User: The target is small ribosomal subunit protein uS17 from Candidatus Giovannonibacteria, and the binder is an antibody Fv. Residues are numbered straight along each chain. How does the starting design sit on the target?
Target: MEKNKRPKIFRGKVASDRMTKTRVILIERYKKVPKYGKYIKISKKVKAHDEEGKYREGDRVEIQEVSPMSRDKRWKIIRLIERPLVADEVLTVTAEVPARGEEKA
Starting design, heavy chain then light chain: VH: QVQLVQSGGGVVQPRRSLRLSCAASGFFFDEKDMHWVRQAPGKGLEWVAVIKGFGGETYYADSVKGRFTVSRDNSKNTLYLQMNSLRAEDTSVYYCARSADRLKSSSDYGYILDTWGQGTLVTVSS VL: QPVLTQPPSASGSPGQRVTISCSGSSSNIGSNKVNWYQQLPGTAPKLLIYSNSRRPSGVPDRFSGSKSGTSASLAISGLQSEDEAVYYCAASDKSRNYETVFGGGTKLTVL

Predicted complex (target, then binder):
């Protein structure tokens, strides 16, 4: 039974590390809107296995599709790409009404 | 680890051209806005150009607009600066730099240059 | 001519506190967040402070930043000899199509 299937590998950001051996991974990509030449961000969250519990919120990782480990978990983290030194400000709790200094830059 | 390794500098006569390269590793290069910043000998930092991640939009300082072209090759994780019609005042150390991810909703969040290359000297001398 | 104004030099003795000012306008510091870069002699700049007052991982907490109106300030407490460097403020400037503008740099000497 030789099926020509390869495990899918995606890039992602660890959005949550609160579980013991499971990480919530944000997969983001940009799609060009054909009519206007603008890009929109498309995102999806998946659960990925972290056997050693070593990946943390904010990590940029590669994940690999695997046989389902649970109903919700079809991925495992296979590599750390980067642990950024600058925190993602989107994770900040309260947003003030900001000045409009950097629209569409 | 995140690295930006630069090459392509040197001594060049006025009105000639030179291309700088900046090889990136350790991050999702295609997602990041990438910058060139220069520093004339004994002087401060001057922003030169940015090429945006995804879509590749470019912006230039007035001092180089029309003469310099920033580009990227995402398949090679490499940023370029093509410098044409070089002048003596273009003599500088040229740095490539990566900016941190931009906030989706923030209007007051500027570019945070969180990683810099080692610098490449360009000398324009007759 | 740099868009943001910094004193060209500053000095302090080990253990002391030094502040470095950065003055701009409503189109840059007044509207946008300020970042600070440290340039040690013979090296590339390094991000020191971002978003007015935040520190990247690995930067000691004796470095702090603040912003008020169209001005920003970098403070260094517990001054050490390795802090001898040039310090640059930077911000986006909406009157310049949101390009980054820098201060002229402040050379800090540790006495």
């Amino acid at each position: 039974m030789e099926k020509n299937k390869r495990p899918k590998i995606f890039r992602g950001k660890v959005a949550s590390d609160r579980m013991t051996k499971t990480r919530v991974i944000l997969i983001e990509r940009y799609k060009k809107v054909p009519k206007y030449g603008k890009y929109i961000k498309i995102s999806k969250k998946v659960k990925a296995h972290d056997e050693e519990g070593k990946y943390r919120e904010g990590d940029r990782v590669e994940i690999q599709e695997v046989s389902p480990m649970s109903r919700d978990k079809r991925w495992k983290i296979i590599r750390l790409i980067e642990r950024p030194l600058v925190a993602d400000e989107v994770l900040t709790v309260t947003a003030e009404v900001p000045a409009r200094g950097e629209e569409k830059a | 680890q995140v690295q930006l390794v630069q090459s392509g500098g040197g001594v060049v006569q006025p009105r000639r051209s030179l291309r700088l390269s900046c090889a990136a590793s350790g991050f999702f290069f295609d997602e990041k806005d990438m910058h060139w910043v220069r520093q004339a000998p004994g002087k401060g930092l001057e922003w030169v150009a940015v090429i945006k991640g995804f879509g590749g939009e470019t912006y230039y300082a007035d001092s180089v607009k029309g003469r310099f072209t920033v580009s990227r090759d995402n398949s090679k994780n490499t940023l370029y600066l093509q410098m044409n019609s070089l002048r003596a005042e273009d003599t500088s150390v040229y740095y490539c730099a990566r900016s941190a991810d931009r906030l989706k909703s923030s209007s007051d969040y500027g570019y945070i240059l969180d990683t810099w290359g080692q610098g490449t000297l360009v000398t324009v001398s007759s | 001519q740099p868009v943001l104004t910094q004193p060209p030099s500053a000095s302090g003795s080990p253990g002391q506190r030094v502040t470095i000012s950065c003055s701009g306008s409503s189109s840059n510091i007044g509207s946008n967040k300020v970042n600070w870069y440290q340039q040690l002699p013979g090296t590339a700049p390094k991000l020191l402070i971002y978003s007015n007052s935040r520190r990247p991982s690995g930067v000691p907490d004796r470095f702090s930043g603040s912003k008020s109106g169209t001005s920003a300030s970098l403070a260094i407490s517990g001054l050490q000899s390795e802090d001898e460097a040039v310090y640059y403020c930077a911000a986006s400037d909406k009157s310049r199509n949101y390009e980054t503008v820098f201060g002229g740099g402040t050379k800090l000497t540790v006495l």

Expert: Everything here is computed, not measured: complex structures are predicted, and each edit is judged by how the modelled interface rates. Whether any of these designs really binds is unknown.

In the starting model, the heavy chain covers a charged strand surface. F28 in CDR-H1 lies against target R11, R60 and I81, and neighbouring D30 forms a salt bridge with target R11. In CDR-H3, D101 pairs with target K13 and R60, R98 pairs with target E82, and A100 and I112 rest on target V86. F54 in CDR-H2 meets target Y30. The light chain holds the loop around target L85 to A87: Y50 sits against V86 and hydrogen-bonds to the backbone of A87, while S57 and P56 rest on L85, with S57 also making a backbone-to-backbone hydrogen bond there.

User: Start with light-chain N32→G in CDR-L1. What does removing that side chain do?

Expert: The predicted effect is neutral, so the starting design stays the reference. N32 has no lasting contact with the target, and neither does G32. With no interaction to lose, a flat result is unsurprising, although the modelled pose shifts a little.

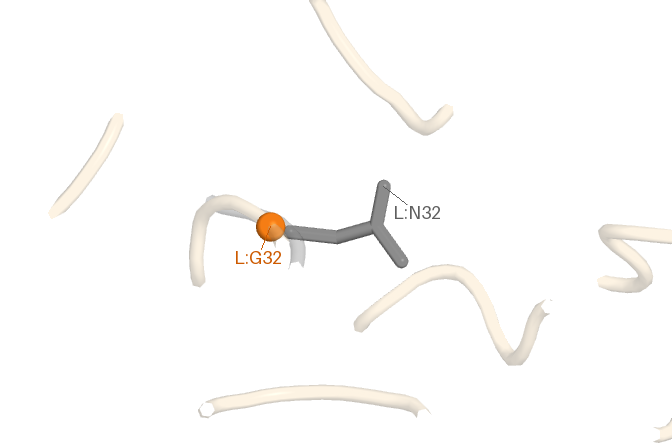
With the old side chain in gray, the new one in orange and target residues in blue, this close-up shows light-chain N32→G, the old binder laid onto the new pose, with no target residue near enough to be drawn. Throughout, dashed lines are the polar contacts of just the one model drawn; the description keeps to bonds found in a majority of the models.

User: Next is light-chain Y98→K in CDR-L3. Does a positive charge help there?

Expert: It makes no clear difference to the modelled interaction, and the reference is unchanged. Y98 rests on target E102. K98 could in principle attract that acid, but the model shows no stable contact for it. The tyrosine's contact is probably not worth much here.

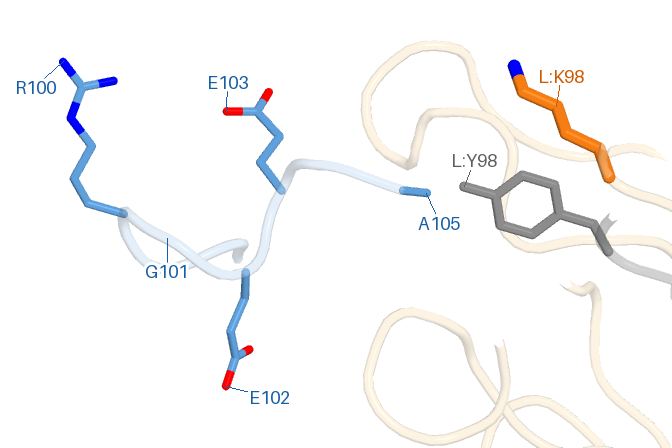
Light-chain Y98→K beside target R100, G101, E102, E103 and A105.

User: What about heavy-chain E31→W in CDR-H1?

Expert: The modelled interaction gets stronger, and W31 is carried forward in a new reference. E31 makes no steady contact, whereas W31 lies against target R11 and E28. The likely gain is a broad aromatic surface where the binder previously had nothing engaged.

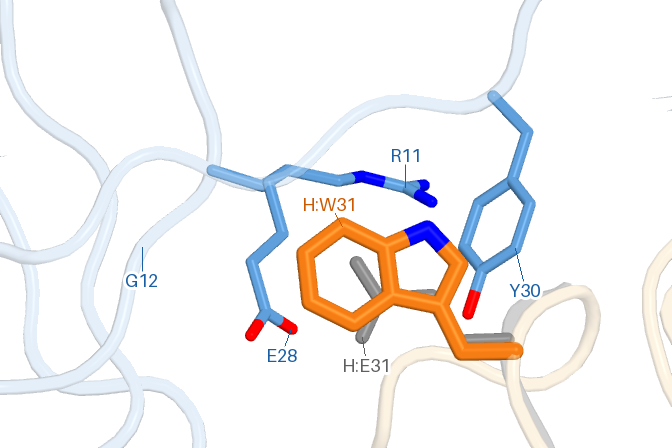
Heavy-chain E31→W near target R11, G12, E28 and Y30.

User: Now the same position again, heavy-chain W31→K. Would lysine serve as well as tryptophan?

Expert: No, the modelled interaction gets weaker, so W31 stays. K31 does form a hydrogen bond to the backbone of target E28, but it gives up the aromatic contact and brings its positive charge close to target R11. Repulsion between those like charges probably contributes.

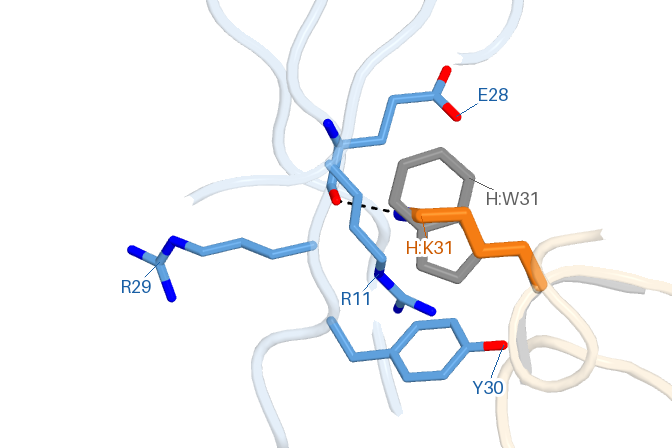
Heavy-chain W31→K, the old binder laid onto the new pose, near target R11, E28, R29 and Y30.

User: Consider heavy-chain D101→E in CDR-H3, which keeps the negative charge on a longer side chain.

Expert: The candidate comes out level with the reference, which keeps D101. Both acids form salt bridges with target K13 and R60. E101 also comes near the acidic E28 and D88 of the target, and I112 loses its contact with V86. Keeping the charge probably preserves most of what this position offers.

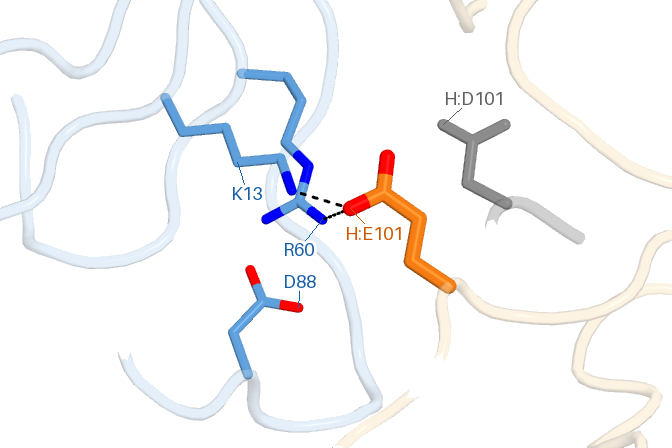
Heavy-chain D101→E beside target K13, R60 and D88.

User: Three edits together now: heavy-chain F27→A in CDR-H1, light-chain Y50→I in the framework, and light-chain S57→Y in CDR-L2.

Expert: The predicted effect is strongly negative, and the reference stands. In the reference, F27 only grazes target I81 and E82, while Y50 and S57 both hold the L85 to A87 loop. The candidate's placement is too uncertain for its new contacts to be read. Y50→I removes a polar group that hydrogen-bonds to the target, which may hurt, but the three edits can't be separated here.

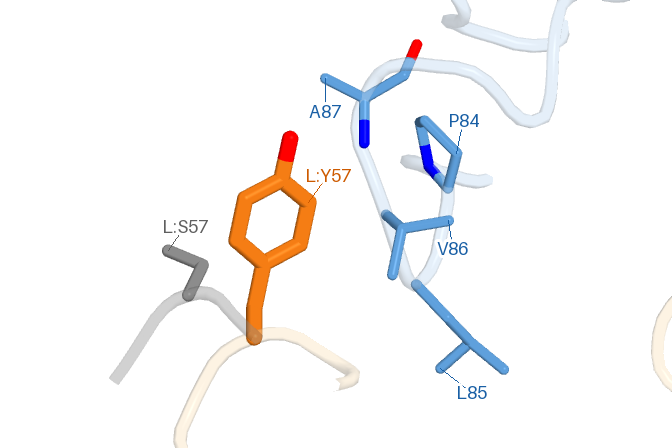
Light-chain S57→Y beside target P84, L85, V86 and A87.

User: Take heavy-chain F28→W in CDR-H1, one aromatic for another.

Expert: The predicted effect is positive, and W28 joins W31 in the new reference. F28 and W28 touch the same target residues, R11, R60 and I81. Since the partners don't change, the larger aromatic surface is the likeliest source of the gain.

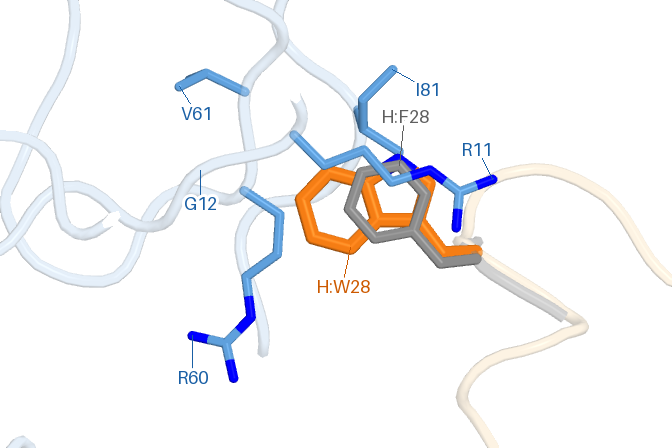
Heavy-chain F28→W among target R11, G12, R60, V61 and I81.

User: Another triple: heavy-chain F27→L in CDR-H1, with D101→R and K104→R in CDR-H3.

Expert: The modelled interaction gets much weaker, and none of the three is kept. D101 pairs with target K13 and R60 in the reference, so R101 would put positive charge opposite positive charge. That is a plausible cause, but F27 changes too, and the model gives no dependable pose for the candidate. K104 makes only slight contact with target A99 beforehand.

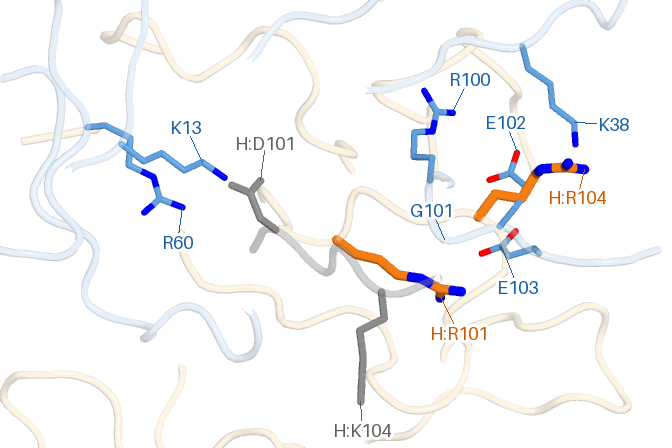
Heavy-chain K104→R and D101→R, the variant laid onto the earlier design's pose, near target K13, K38, R60 and the stretch from R100 to E103.

User: With W28 now in place, how does heavy-chain D101→E do?

Expert: Again there is no real change, and D101 remains. E101 keeps its salt bridge with target R60 but not the one with K13, and it lies close to the target's acidic E28 and D88. The surviving pairing with R60 may be enough to hold the prediction level.

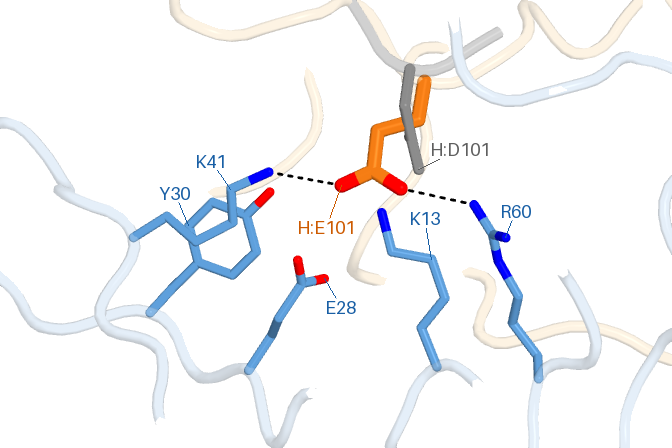
Heavy-chain D101→E in the W28 background, near target K13, E28, Y30, K41 and R60.

User: Then heavy-chain D30→Y in CDR-H1 and K104→W in CDR-H3, along with light-chain Y98→H in CDR-L3.

Expert: The predicted effect is strongly negative, so the reference is untouched. D30 forms a salt bridge with target R11, and an uncharged tyrosine can't replace it. That loss may matter, but no single edit can be blamed. K104 only skims target A99, Y98 has no stable contact in this reference, and the candidate's own pose is unreliable.

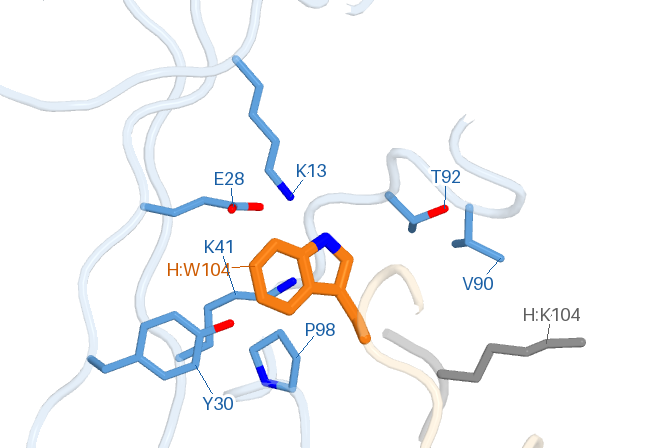
Heavy-chain K104→W, the variant laid onto the earlier design's pose, near target K13, E28, Y30, K41, V90, T92 and P98.

User: Heavy-chain D114→E, late in CDR-H3, is another one-step lengthening of an acid.

Expert: The modelled interaction holds steady, and D114 is retained. D114 touches target V86 only lightly. E114 rests on V86 more fully and hydrogen-bonds to the backbone of L85 and V86, but it also nears the acidic E82. That like charge may offset the new contacts.

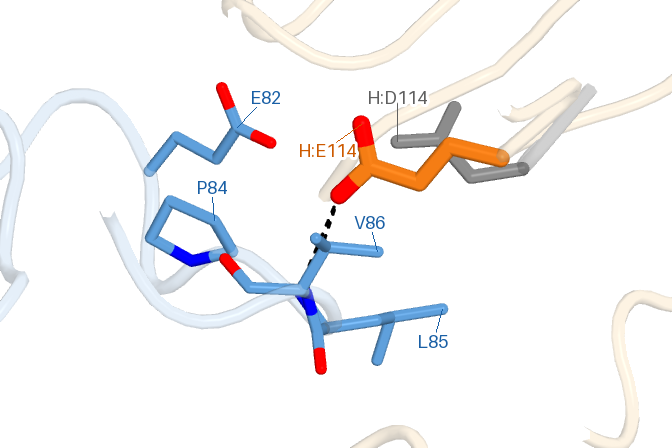
Heavy-chain D114→E beside target E82, P84, L85 and V86.

User: Here is heavy-chain F27→V in CDR-H1, alone this time.

Expert: The modelled interaction gets much weaker, and F27 stays. V27 actually lies against target E82, where F27 makes only light contact with I81 and E82. The larger change is next door: W31 loses both R11 and E28, even though W28 gains a backbone hydrogen bond to E82. Perhaps the smaller side chain supports the loop less well, so F27's value may lie mostly outside its own contacts.

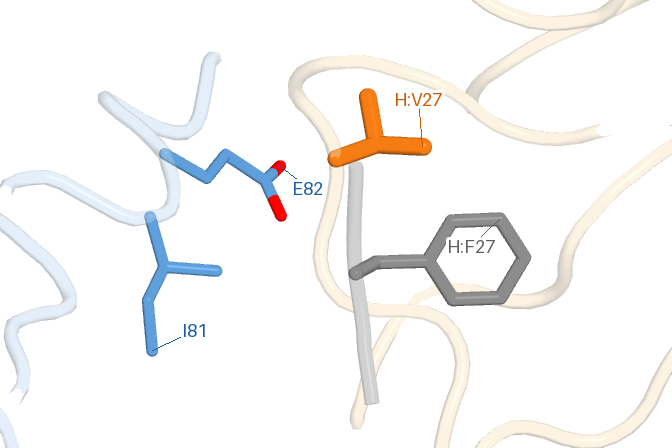
Heavy-chain F27→V beside target I81 and E82.

User: And heavy-chain W28→Q, which swaps the aromatic for a polar side chain?

Expert: The predicted effect is strongly negative, and W28 is kept. W28 covers target R11, R60 and I81. Glutamine has no aromatic surface to offer them, which probably explains the drop, though the candidate's pose is too uncertain to show what Q28 does instead.

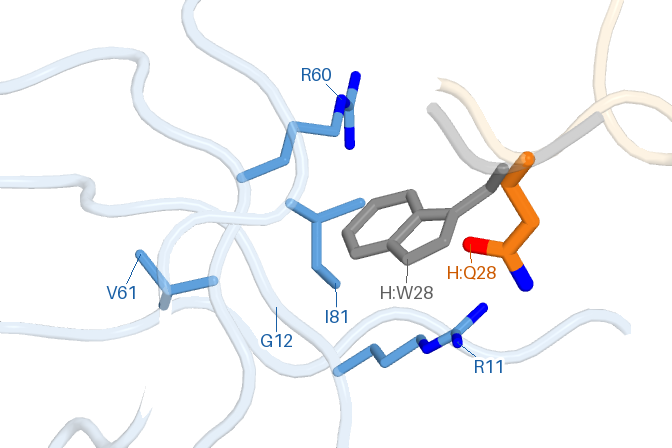
Heavy-chain W28→Q among target R11, G12, R60, V61 and I81.

User: What of heavy-chain W28→P and K52→S, in CDR-H1 and CDR-H2, with light-chain N97→D in CDR-L3?

Expert: The candidate falls far below the reference, which doesn't change. Losing W28's aromatic surface is a likely contributor, in keeping with the glutamine result. K52→S also removes a salt bridge with target E102, and N97 has only slight contact with target E103 and K104. With no trustworthy pose, the shares can't be divided.

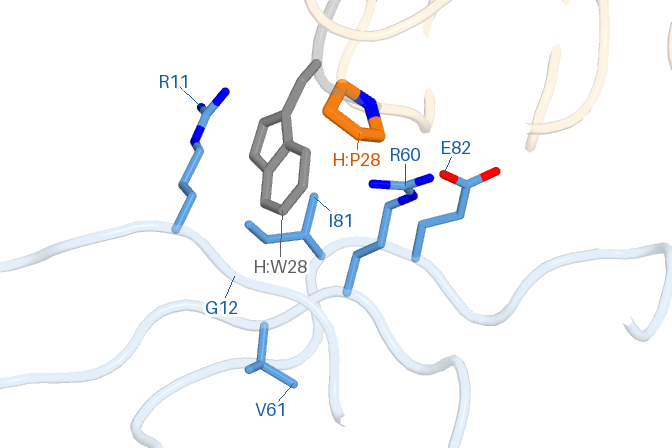
Heavy-chain W28→P among target R11, G12, R60, V61, I81 and E82.

User: Light-chain R54→K in CDR-L2 keeps the positive charge. Does it matter?

Expert: Hardly at all: the predicted effect is neutral, and R54 stays. R54 lightly touches target A87 and E89, and K54 touches only E89. Like charge replaces like at the edge of the interface, so little is expected to change.

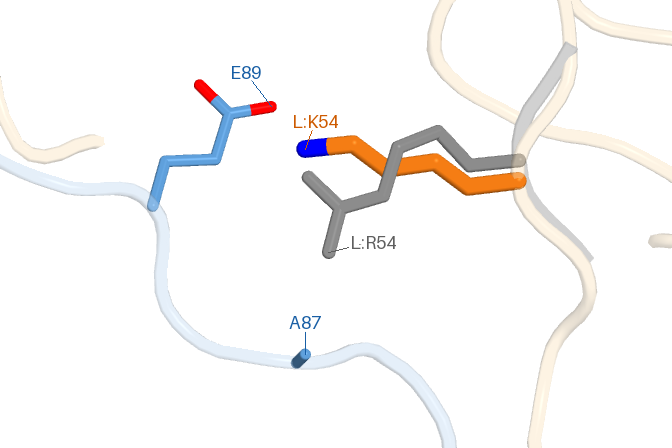
Light-chain R54→K beside target A87 and E89.

User: Three more together: heavy-chain G53→I in CDR-H2, heavy-chain S99→A in CDR-H3, and light-chain N32→G in CDR-L1.

Expert: The modelled interaction gets stronger, and all three edits enter the new reference. G53 has no stable contact, while I53 sits against target Y30 and Y39. W31 also reaches R29, although D101 loses its salt bridge with K13. Position 99 touches nothing before or after, and neither does position 32, where the same edit alone was neutral earlier. The added hydrophobic contact from I53 is the likeliest reason, but G53→I was not tested by itself.

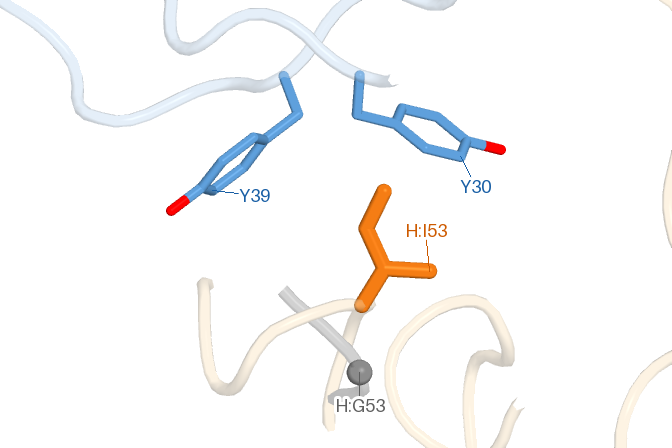
Heavy-chain G53→I beside target Y30 and Y39.

User: Finally for CDR-L2, light-chain S51→N?

Expert: The candidate is on a par with the reference, so S51 stays. S51 has no steady contact, while N51 gains a hydrogen bond to target E89. The contacts don't show why that brings no predicted benefit.

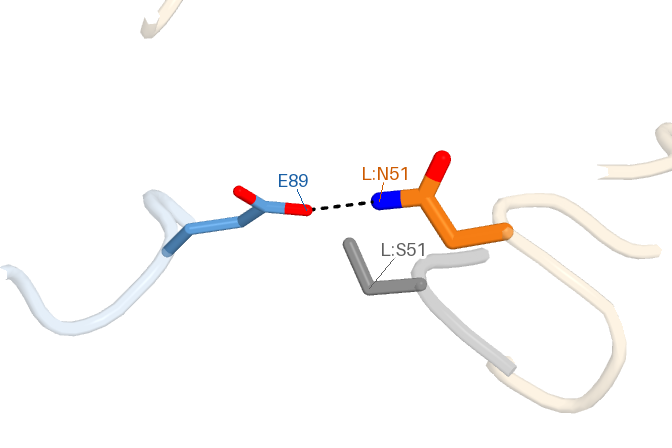
Light-chain S51→N beside target E89.

User: Which design is best overall, then?

Expert: It is the reference carrying heavy-chain F28→W, E31→W, G53→I and S99→A, plus light-chain N32→G. Its modelled interaction is far stronger than the starting design's, and its interface is confidently predicted, though still untested.
Final design, heavy chain then light chain: VH: QVQLVQSGGGVVQPRRSLRLSCAASGFWFDWKDMHWVRQAPGKGLEWVAVIKIFGGETYYADSVKGRFTVSRDNSKNTLYLQMNSLRAEDTSVYYCARAADRLKSSSDYGYILDTWGQGTLVTVSS VL: QPVLTQPPSASGSPGQRVTISCSGSSSNIGSGKVNWYQQLPGTAPKLLIYSNSRRPSGVPDRFSGSKSGTSASLAISGLQSEDEAVYYCAASDKSRNYETVFGGGTKLTVL

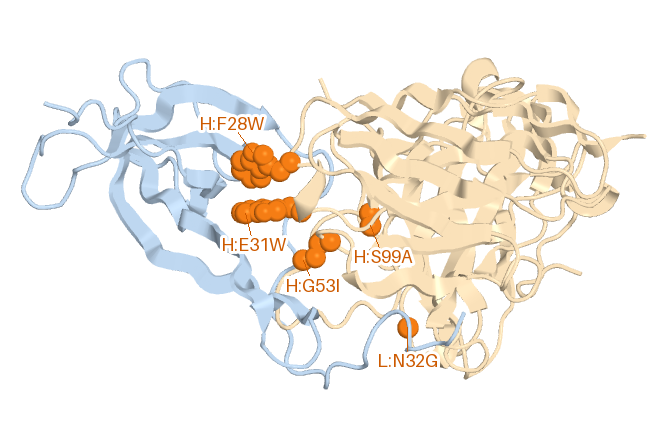
The whole final complex, with the target in pale blue, the binder in pale orange, and the side chains that differ from the start as orange spheres.

User: So what does this target want from a binder?

Expert: The predictions favor large aromatics in CDR-H1. W28 covers target R11, R60, V61 and I81, and W31 covers R11, E28, R29 and Y30. Phenylalanine at 28 is workable but weaker, glutamine there does badly, and lysine at 31 loses ground beside R11. F27 is best left alone: valine fails by itself, and alanine and leucine both appear in failed combinations.

Next to those aromatics, the target's basic patch calls for acids. D30 pairs with R11 and D101 with R60. Glutamate is tolerated at 101, while D101→R and D30→Y occur only in failed groups, so the case against them is suggestive. R98 plays the opposite role, pairing with acidic E82.

In CDR-H2, F54 and I53 give target Y30 and Y39 hydrophobic partners, with the benefit of I53 still not isolated. On the light chain, Y50, P56 and S57 hold the loop from L85 to A87. Keeping them looks prudent, though Y50 and S57 were changed only together with F27.

What to avoid, then, is shrinking or replacing the CDR-H1 aromatics, or setting positive charge against R11, K13 and R60. Edits at light-chain 32, 51, 54 and 98 make little predicted difference on their own, so they offer less to work with.